Interviewer: The target is a DUF1987 domain-containing protein from an unclassified Pseudomonas.

Target sequence: MENFYIEATATSPEVDFRFDQNLLAMKGESYPENAAAFYAPIVQQLREYLGSREDAQITANIALAYFNSSSTKMLFSIFDALDQAAQMGNRVEVNWYHDEEDETIFEFGEELKADFTAIIFNDHAIAS

Starting minibinder: SEEERLYREIREIGARIVEEYGGDEEEAERYLNDYVRELFRGLYPDVRIPEDPRGSPGEIIELMLRYGFTLREIRFSLRVVERILRHR

A model of the two together, with the target as the first chain:
Amino acid sequence: MENFYIEATATSPEVDFRFDQNLLAMKGESYPENAAAFYAPIVQQLREYLGSREDAQITANIALAYFNSSSTKMLFSIFDALDQAAQMGNRVEVNWYHDEEDETIFEFGEELKADFTAIIFNDHAIAS
Amino acid sequence: SEEERLYREIREIGARIVEEYGGDEEEAERYLNDYVRELFRGLYPDVRIPEDPRGSPGEIIELMLRYGFTLREIRFSLRVVERILRHR
């Protein structure tokens, strides 16, 4: 399946899914006016990709400097898809990046980690 | 069942938000309402949730269920609110 790319805007992150390399990335800030509409094609592409993989090693790099509460619902859906792929026998590693001073983003990551135990969750606190 | 366990857990978190983490009883409930209001604004921009300060955790849970949130998503949202309130 073709690689999937969305260019970042002021309110929505860059999405760079390199399916041919099993490398998934999201970077930037996320407070789209309509989170469901922004994330729908992303979740659809992700689920199609993950459903086509078995015994793969998949890496997801998530570097969101900010996200609003509606984006957290969509992030939950993304992590659920990754976790299901891990339960089906893939090795799914998620790298969660945040500013070391941003306790809110760190705490969101900890709650995601607690709900999705089949993935390998790595927290990365980045010095400002 | 797992659903009944999840629902019970959600109710317990909601009770803690109101009873244990508010310095002012209305402050924690107001924060939960504001969090959910922002959540709906970004997902369902035409939905208006009550601004009533008595938007109890039970009413918030039922609203989220009505609009298609799963019990796991509701638990996650309430855990996030509780964690934020714990660190205030």

Designer: Every structure and every effect on binding here is computed by prediction rather than measured.

Interviewer: Binder Glu73 forms a salt bridge with target Lys73 and rests against target Phe76. What does E73D do?

Designer: Predicted binding is far weaker, with no reliable placement of the binder. Aspartate keeps the charge, so its shorter reach may be the problem.

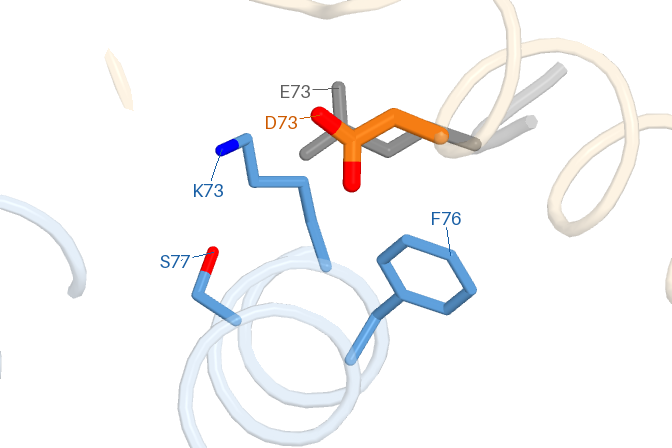
E73D beside target Lys73, Phe76 and Ser77, with the old side chain gray, the new one orange and target residues blue. Throughout, dashed lines are the polar contacts of just the one model drawn; the description keeps to bonds found in a majority of the models.

Interviewer: And E38D+E73D? Binder Glu38 only grazes target Tyr66, Asn68 and Ser69.

Designer: It scores below the starting design. Asp38 grazes target Ser69, while Asp73 bridges to target Lys73 but misses target Phe76. Glutamate's extra carbon probably helps it reach both.

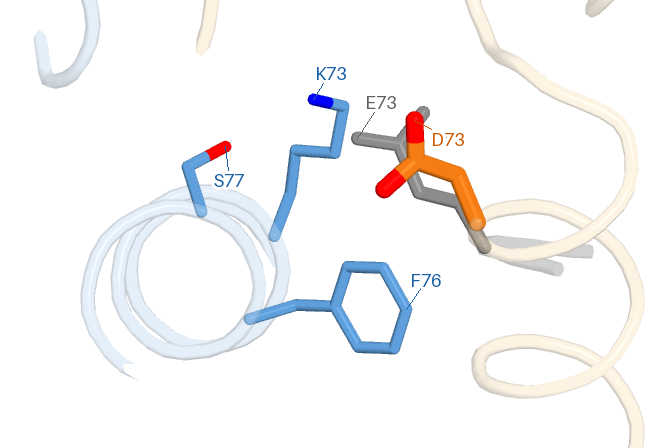
E73D near target Lys73, Phe76 and Ser77.

Interviewer: E38D+Y44F pairs that same peripheral edit with one at binder Tyr44, a loop residue without lasting target contact.

Designer: Predicted binding is stronger, and this mutant becomes the template, the design that further edits build on. Asp38 brushes target Ser69 and Ser70, and Phe44 stays off the target. These contacts don't explain the gain, and neither edit can be credited alone.

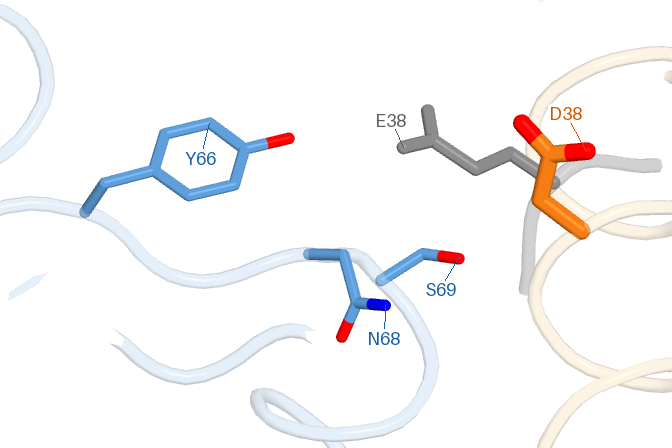
E38D beside target Tyr66, Asn68 and Ser69.

Interviewer: What about H87N? Binder His87, in helix 4, lies against target Glu107.

Designer: It scores about level with the template, which stays. Asn87 hydrogen-bonds to target Glu107, perhaps a fair exchange for the ring's contact.

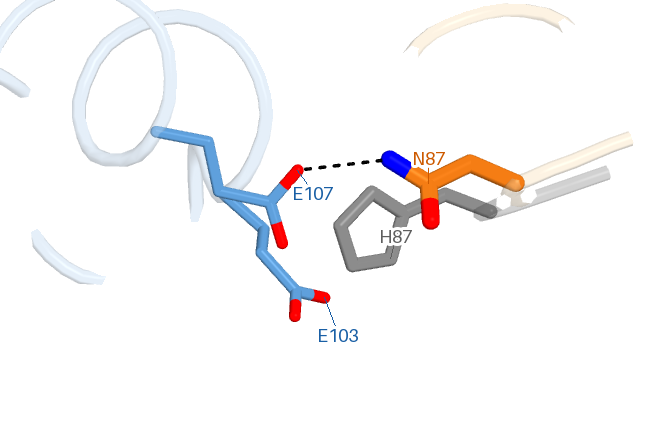
H87N near target Glu103 and Glu107.

Interviewer: S77L changes binder Ser77, also in helix 4, which has no consistent target partner.

Designer: This mutant is predicted to bind far more tightly and becomes the template. Leu77 settles against target Thr72 and Lys73, although binder Tyr35 loses a hydrogen bond to that threonine. Leucine likely buries nonpolar parts of both side chains that serine leaves uncovered.

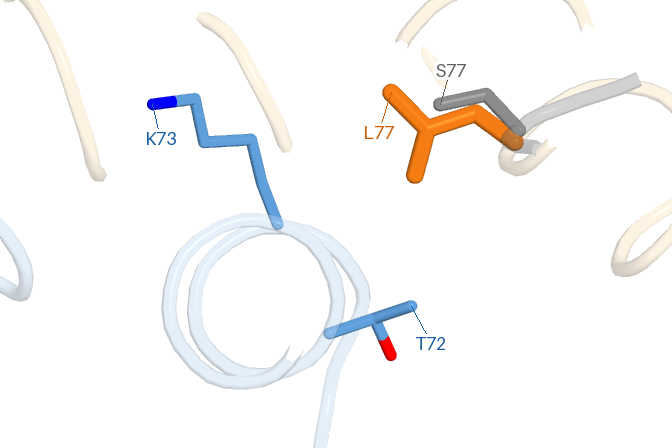
S77L beside target Thr72 and Lys73.

Interviewer: How does L43Q+F76E fare? Binder Leu43 touches target Ser70, Lys73 and Met74. Binder Phe76 sits among target Thr72, Phe76, Phe108, Glu111 and Leu112.

Designer: It scores far below the template, and no dependable complex emerges. Both edits put polar groups where hydrophobic ones fit, and Glu76 may also repel target Glu111. Their shares of the loss can't be separated.

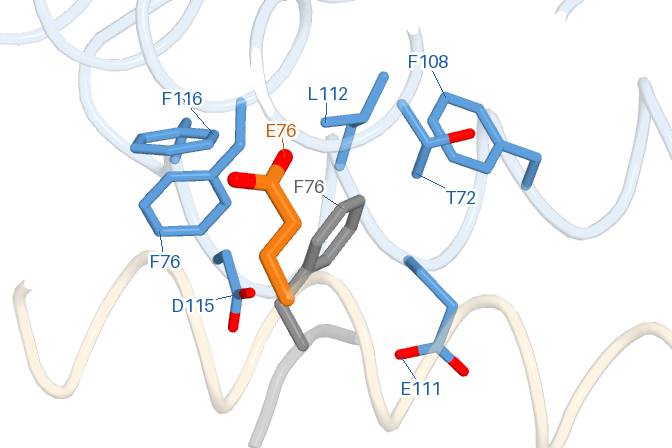
F76E laid onto the template's pose, near target Phe76, Phe108, Glu111 and Leu112.

Interviewer: Y35S+L39M alters helix 2. Binder Tyr35 and Leu39 both touch target Ser69 and hydrogen-bond to it through their backbones. Leu39 also reaches target Ser70 and Lys73.

Designer: Predicted binding is much weaker. Ser35 hardly meets target Ser69, Met39 keeps only that partner, and binder Arg75 loses its salt bridge to target Asp115. Removing the aromatic ring may loosen the wider fit, though neither edit is isolated.

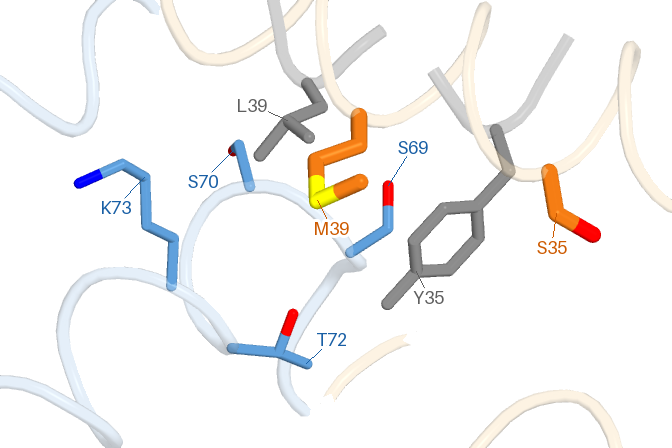
Y35S and L39M near target Ser69, Ser70, Thr72 and Lys73.

Interviewer: And R54I+V80A? Binder Arg54 is in a loop with no stable target contact, while binder Val80 leans on target Phe108.

Designer: The mutant scores above the template and replaces it. Ala80 still touches target Phe108, and binder Arg83 now does too. Binder Arg86 takes over Arg83's salt bridge to target Glu107, and binder His87 reaches target Thr104. A smaller residue may let helix 4 settle closer, but R54I could also contribute.

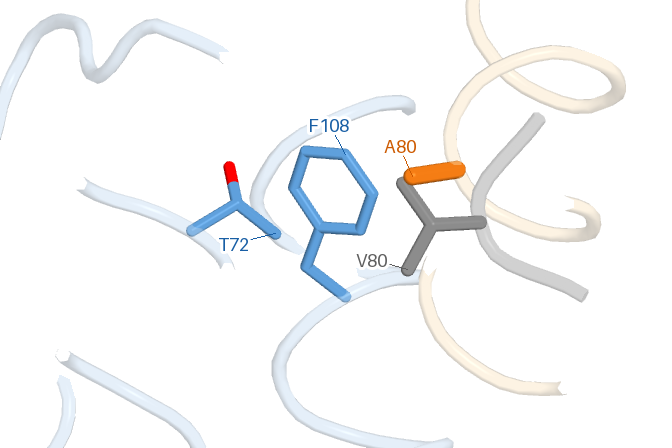
V80A beside target Thr72 and Phe108.

Interviewer: R79P+A80Q changes that alanine on target Phe108, along with binder Arg79, which forms a salt bridge with target Glu111.

Designer: It is predicted to bind far more weakly. Pro79 makes no lasting contact, while Gln80 still meets target Phe108. Proline removes the charge pair and probably distorts the helix, and glutamine may add crowding.

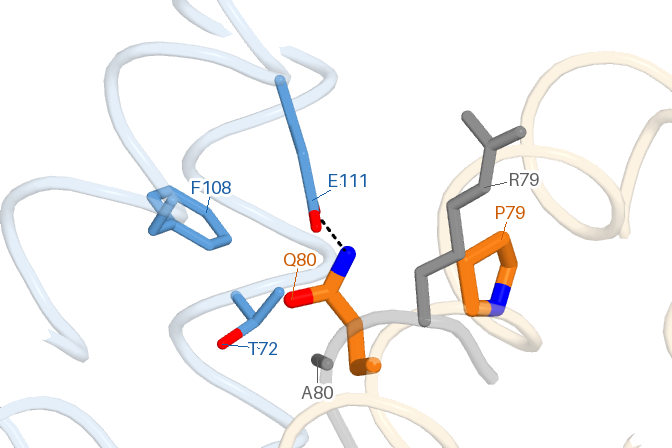
R79P and A80Q near target Thr72, Phe108 and Glu111.

Interviewer: What happens with L39M+R66E? Binder Leu39 now touches target Ser69 and Ser70, and binder Arg66, in helix 3, has no regular target partner.

Designer: Predicted binding is essentially unchanged, so the template stays. Met39 keeps leucine's contacts and adds target Lys73, while Glu66 remains unengaged. Flexible methionine seems tolerated, which casts suspicion on Y35S in the earlier pair.

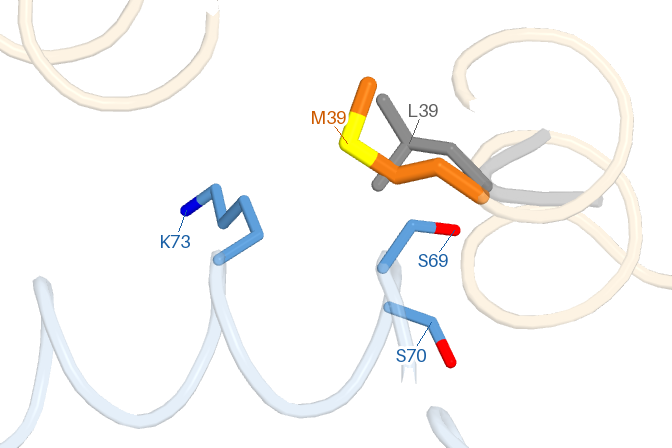
L39M beside target Ser69, Ser70 and Lys73.

Interviewer: Take G42N+R72I. Binder Gly42 hydrogen-bonds, backbone to backbone, with target Ala35 and Ala36. Binder Arg72 lies on target Phe76 and bonds to the backbone of target Asp115.

Designer: That scores below the template. Asn42 keeps the backbone bonds and adds a hydrogen bond to target Ser70. Ile72 retains target Phe76, but its side chain cannot hydrogen-bond. Either that loss or bulk replacing glycine could be responsible.

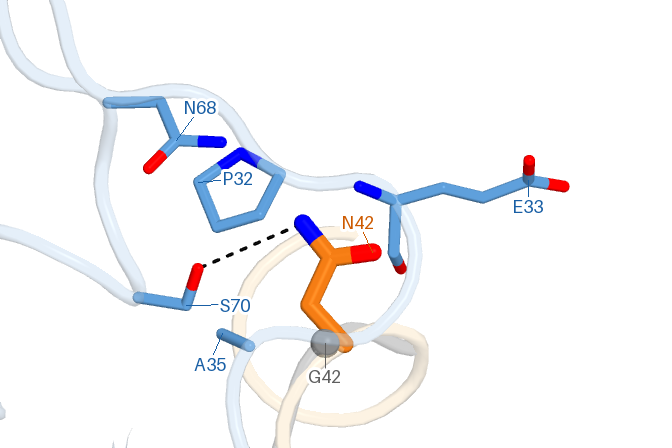
G42N near target Glu33, Ala35 and Ser70.

Interviewer: And F69L+H87F? Binder Phe69, in a loop, touches target Lys73. Binder His87 meets target Glu103, Thr104 and Glu107, hydrogen-bonding to Glu107.

Designer: Mutant and template score about the same, and the edits aren't kept. Leu69 leaves the target, Phe87 rests on both glutamates, and binder Arg86 loses its salt bridge. The lost contacts seem to matter little.

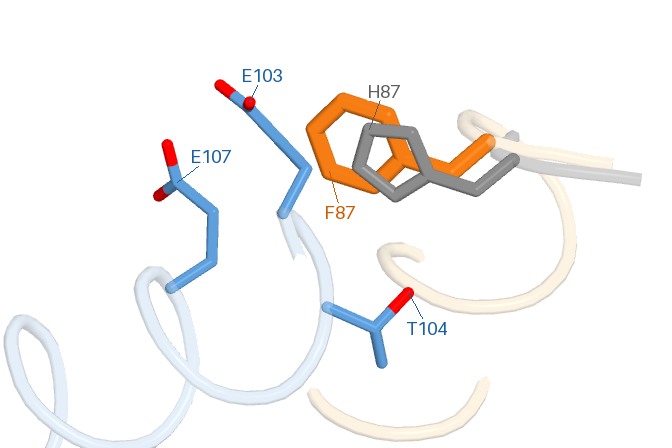
H87F beside target Glu103, Thr104 and Glu107.

Interviewer: E73R returns to binder Glu73, which still pairs with target Lys73 and touches target Phe76.

Designer: Predicted binding is far weaker, and the binder's position becomes uncertain. Reversing the charge likely turns attraction to the lysine into repulsion.

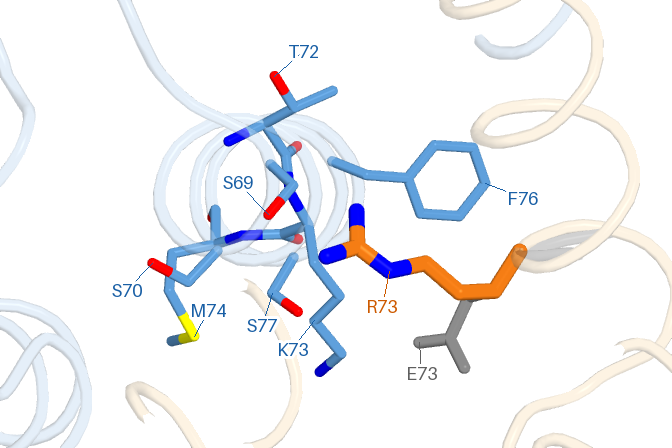
E73R laid onto the template's pose, near target Lys73, Phe76 and Ser77.

Interviewer: How about L39F+A80L? Binder Leu39 rests on target Ser69 and Ser70, with a backbone hydrogen bond to Ser69, and binder Ala80 sits against target Phe108.

Designer: This one is predicted to bind much more weakly. Phe39 still touches target Ser69 but loses the hydrogen bond, as does binder Tyr35. Leu80 meets target Phe108 and Glu111, and binder Arg72 gains a salt bridge to target Asp115, yet binder Phe76 loses touch with target Thr72. Either larger side chain may prop the two surfaces apart.

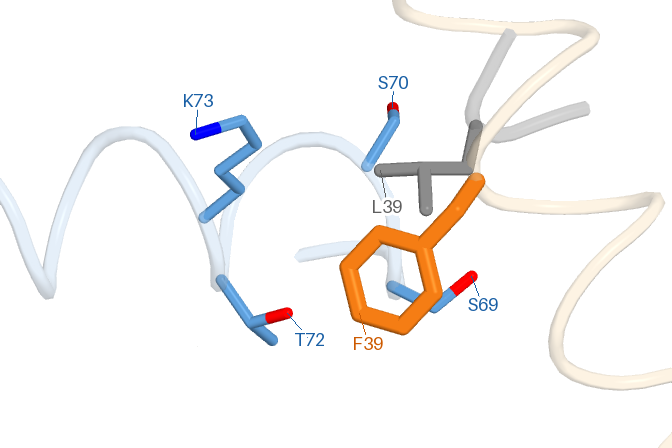
L39F beside target Ser69, Ser70, Thr72 and Lys73.

Interviewer: What of G42K+E73Q? It changes the binder glycine bonded to target Ala35 and Ala36, and the binder glutamate paired with target Lys73.

Designer: It scores far below the template, with no trustworthy arrangement to inspect. Glutamine has glutamate's length but cannot form a salt bridge, and lysine may crowd the backbone contact. Either or both could matter.

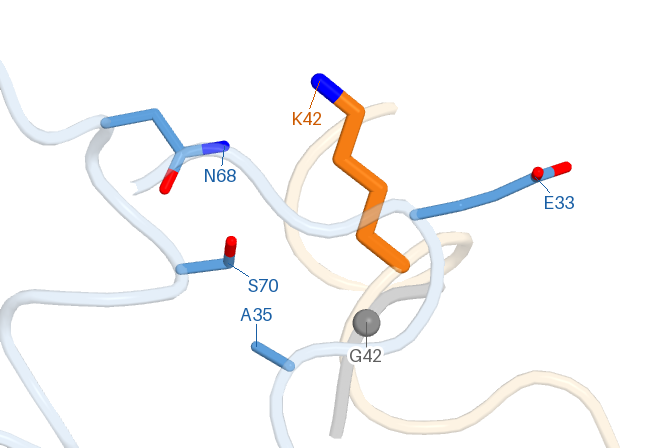
G42K near target Glu33, Ala35, Asn68 and Ser70.

Interviewer: Y35T+L43V makes two edits in helix 2. Binder Tyr35 lies against target Ser69 and bonds to it through the backbone, while binder Leu43 covers target Ser70, Lys73 and Met74.

Designer: Predicted binding is much weaker. Thr35 keeps only the backbone bond, whereas Val43 retains leucine's partners. Elsewhere, binder Leu77 slips off target Lys73 and binder Arg83 off target Phe108. Both new residues are smaller and branch close to the backbone, a shape that helices tend to disfavor, so either might unsettle helix 2 and shift the fit.

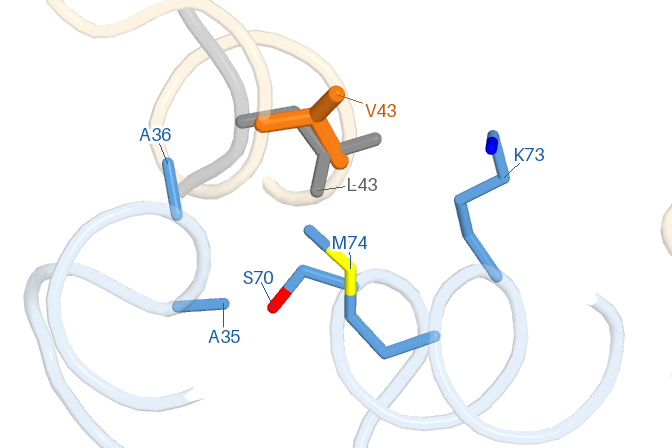
L43V beside target Ser70, Lys73 and Met74.

Interviewer: And G42H+H87N? Binder Gly42 has its backbone bonds to target Ala35 and Ala36, and binder His87 rests on target Glu103, Thr104 and Glu107.

Designer: The mutant scores below the template. His42 keeps those bonds and adds others to the backbone of target Pro32 and Glu33, while Asn87 hydrogen-bonds to target Thr104 and Glu107. The added bonds don't account for a loss. Since H87N alone makes little difference on an earlier template, replacing the glycine is the likelier cause.

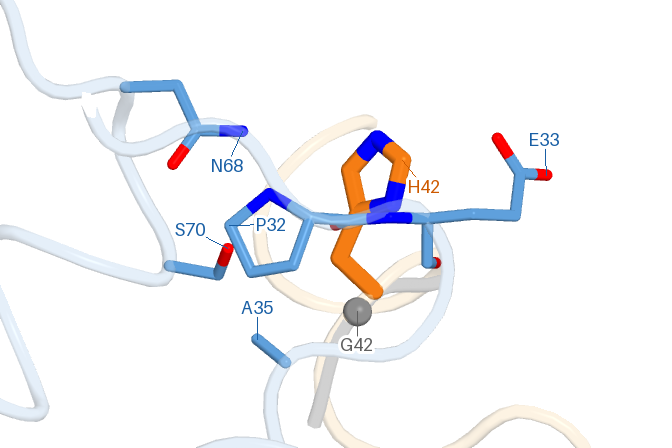
G42H near target Pro32, Glu33 and Ala35.

Interviewer: What does L43F+R86L do? Binder Leu43 contacts target Ser70, Lys73 and Met74, and binder Arg86 forms a salt bridge with target Glu107.

Designer: It is predicted to bind more weakly. Phe43 keeps leucine's partners and extends to target Ala35 and Ala36, while Leu86 finds no lasting partner. The ring may be too bulky, or the missing charge may cost more than the extra contact returns.

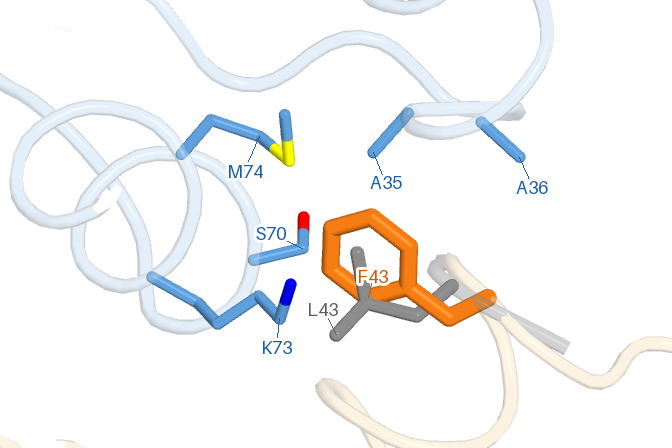
L43F beside target Ala35, Ala36, Ser70, Lys73 and Met74.

Interviewer: Which design comes out best overall?

Designer: The template carrying E38D+Y44F+R54I+S77L+V80A. It scores far above the starting design, and its interface is predicted with confidence.

Final sequence: SEEERLYREIREIGARIVEEYGGDEEEAERYLNDYVRDLFRGLFPDVRIPEDPIGSPGEIIELMLRYGFTLREIRFLLRAVERILRHR

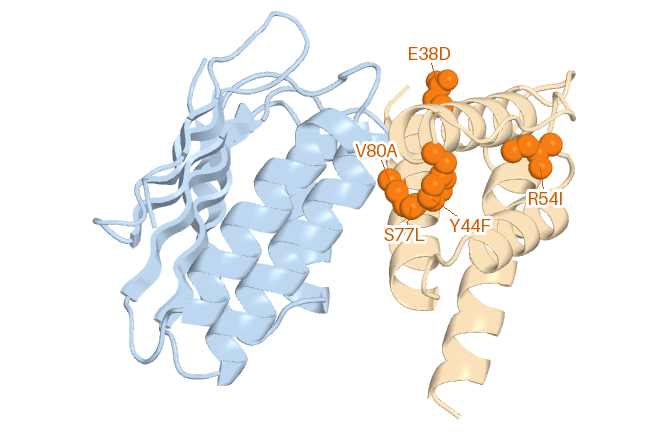
The whole final complex, with the target pale blue, the binder pale orange and the side chains that differ from the start as orange spheres.

Interviewer: So what does this target want from a binder?

Designer: The predictions favor an interface carried by binder helices 2 and 4. On helix 4, they favor glutamate at position 73, with both the charge for target Lys73 and the length to reach target Phe76. Hydrophobic binder Phe76 and Leu77 cover the neighboring surface, and that leucine is the one gain traced to a single edit. Position 80 seems best kept small against target Phe108. Binder arginines at 72, 75, 79, 83 and 86 face the acidic stretch of target Glu107, Glu111 and Asp115.

On helix 2, they favor tyrosine at 35 and leucine or methionine at 39 over target Ser69, glycine at 42 against the target backbone, and leucine at 43. Much of that evidence comes from paired edits, so it is less certain. Binder positions 69 and 87 appear more forgiving.

The predictions argue against shortening or removing the acid at binder position 73, putting polar groups at 43 and 76, adding bulk at 42 or 80, and placing proline within helix 4. Extra contacts alone don't ensure stronger predicted binding if the surrounding fit suffers.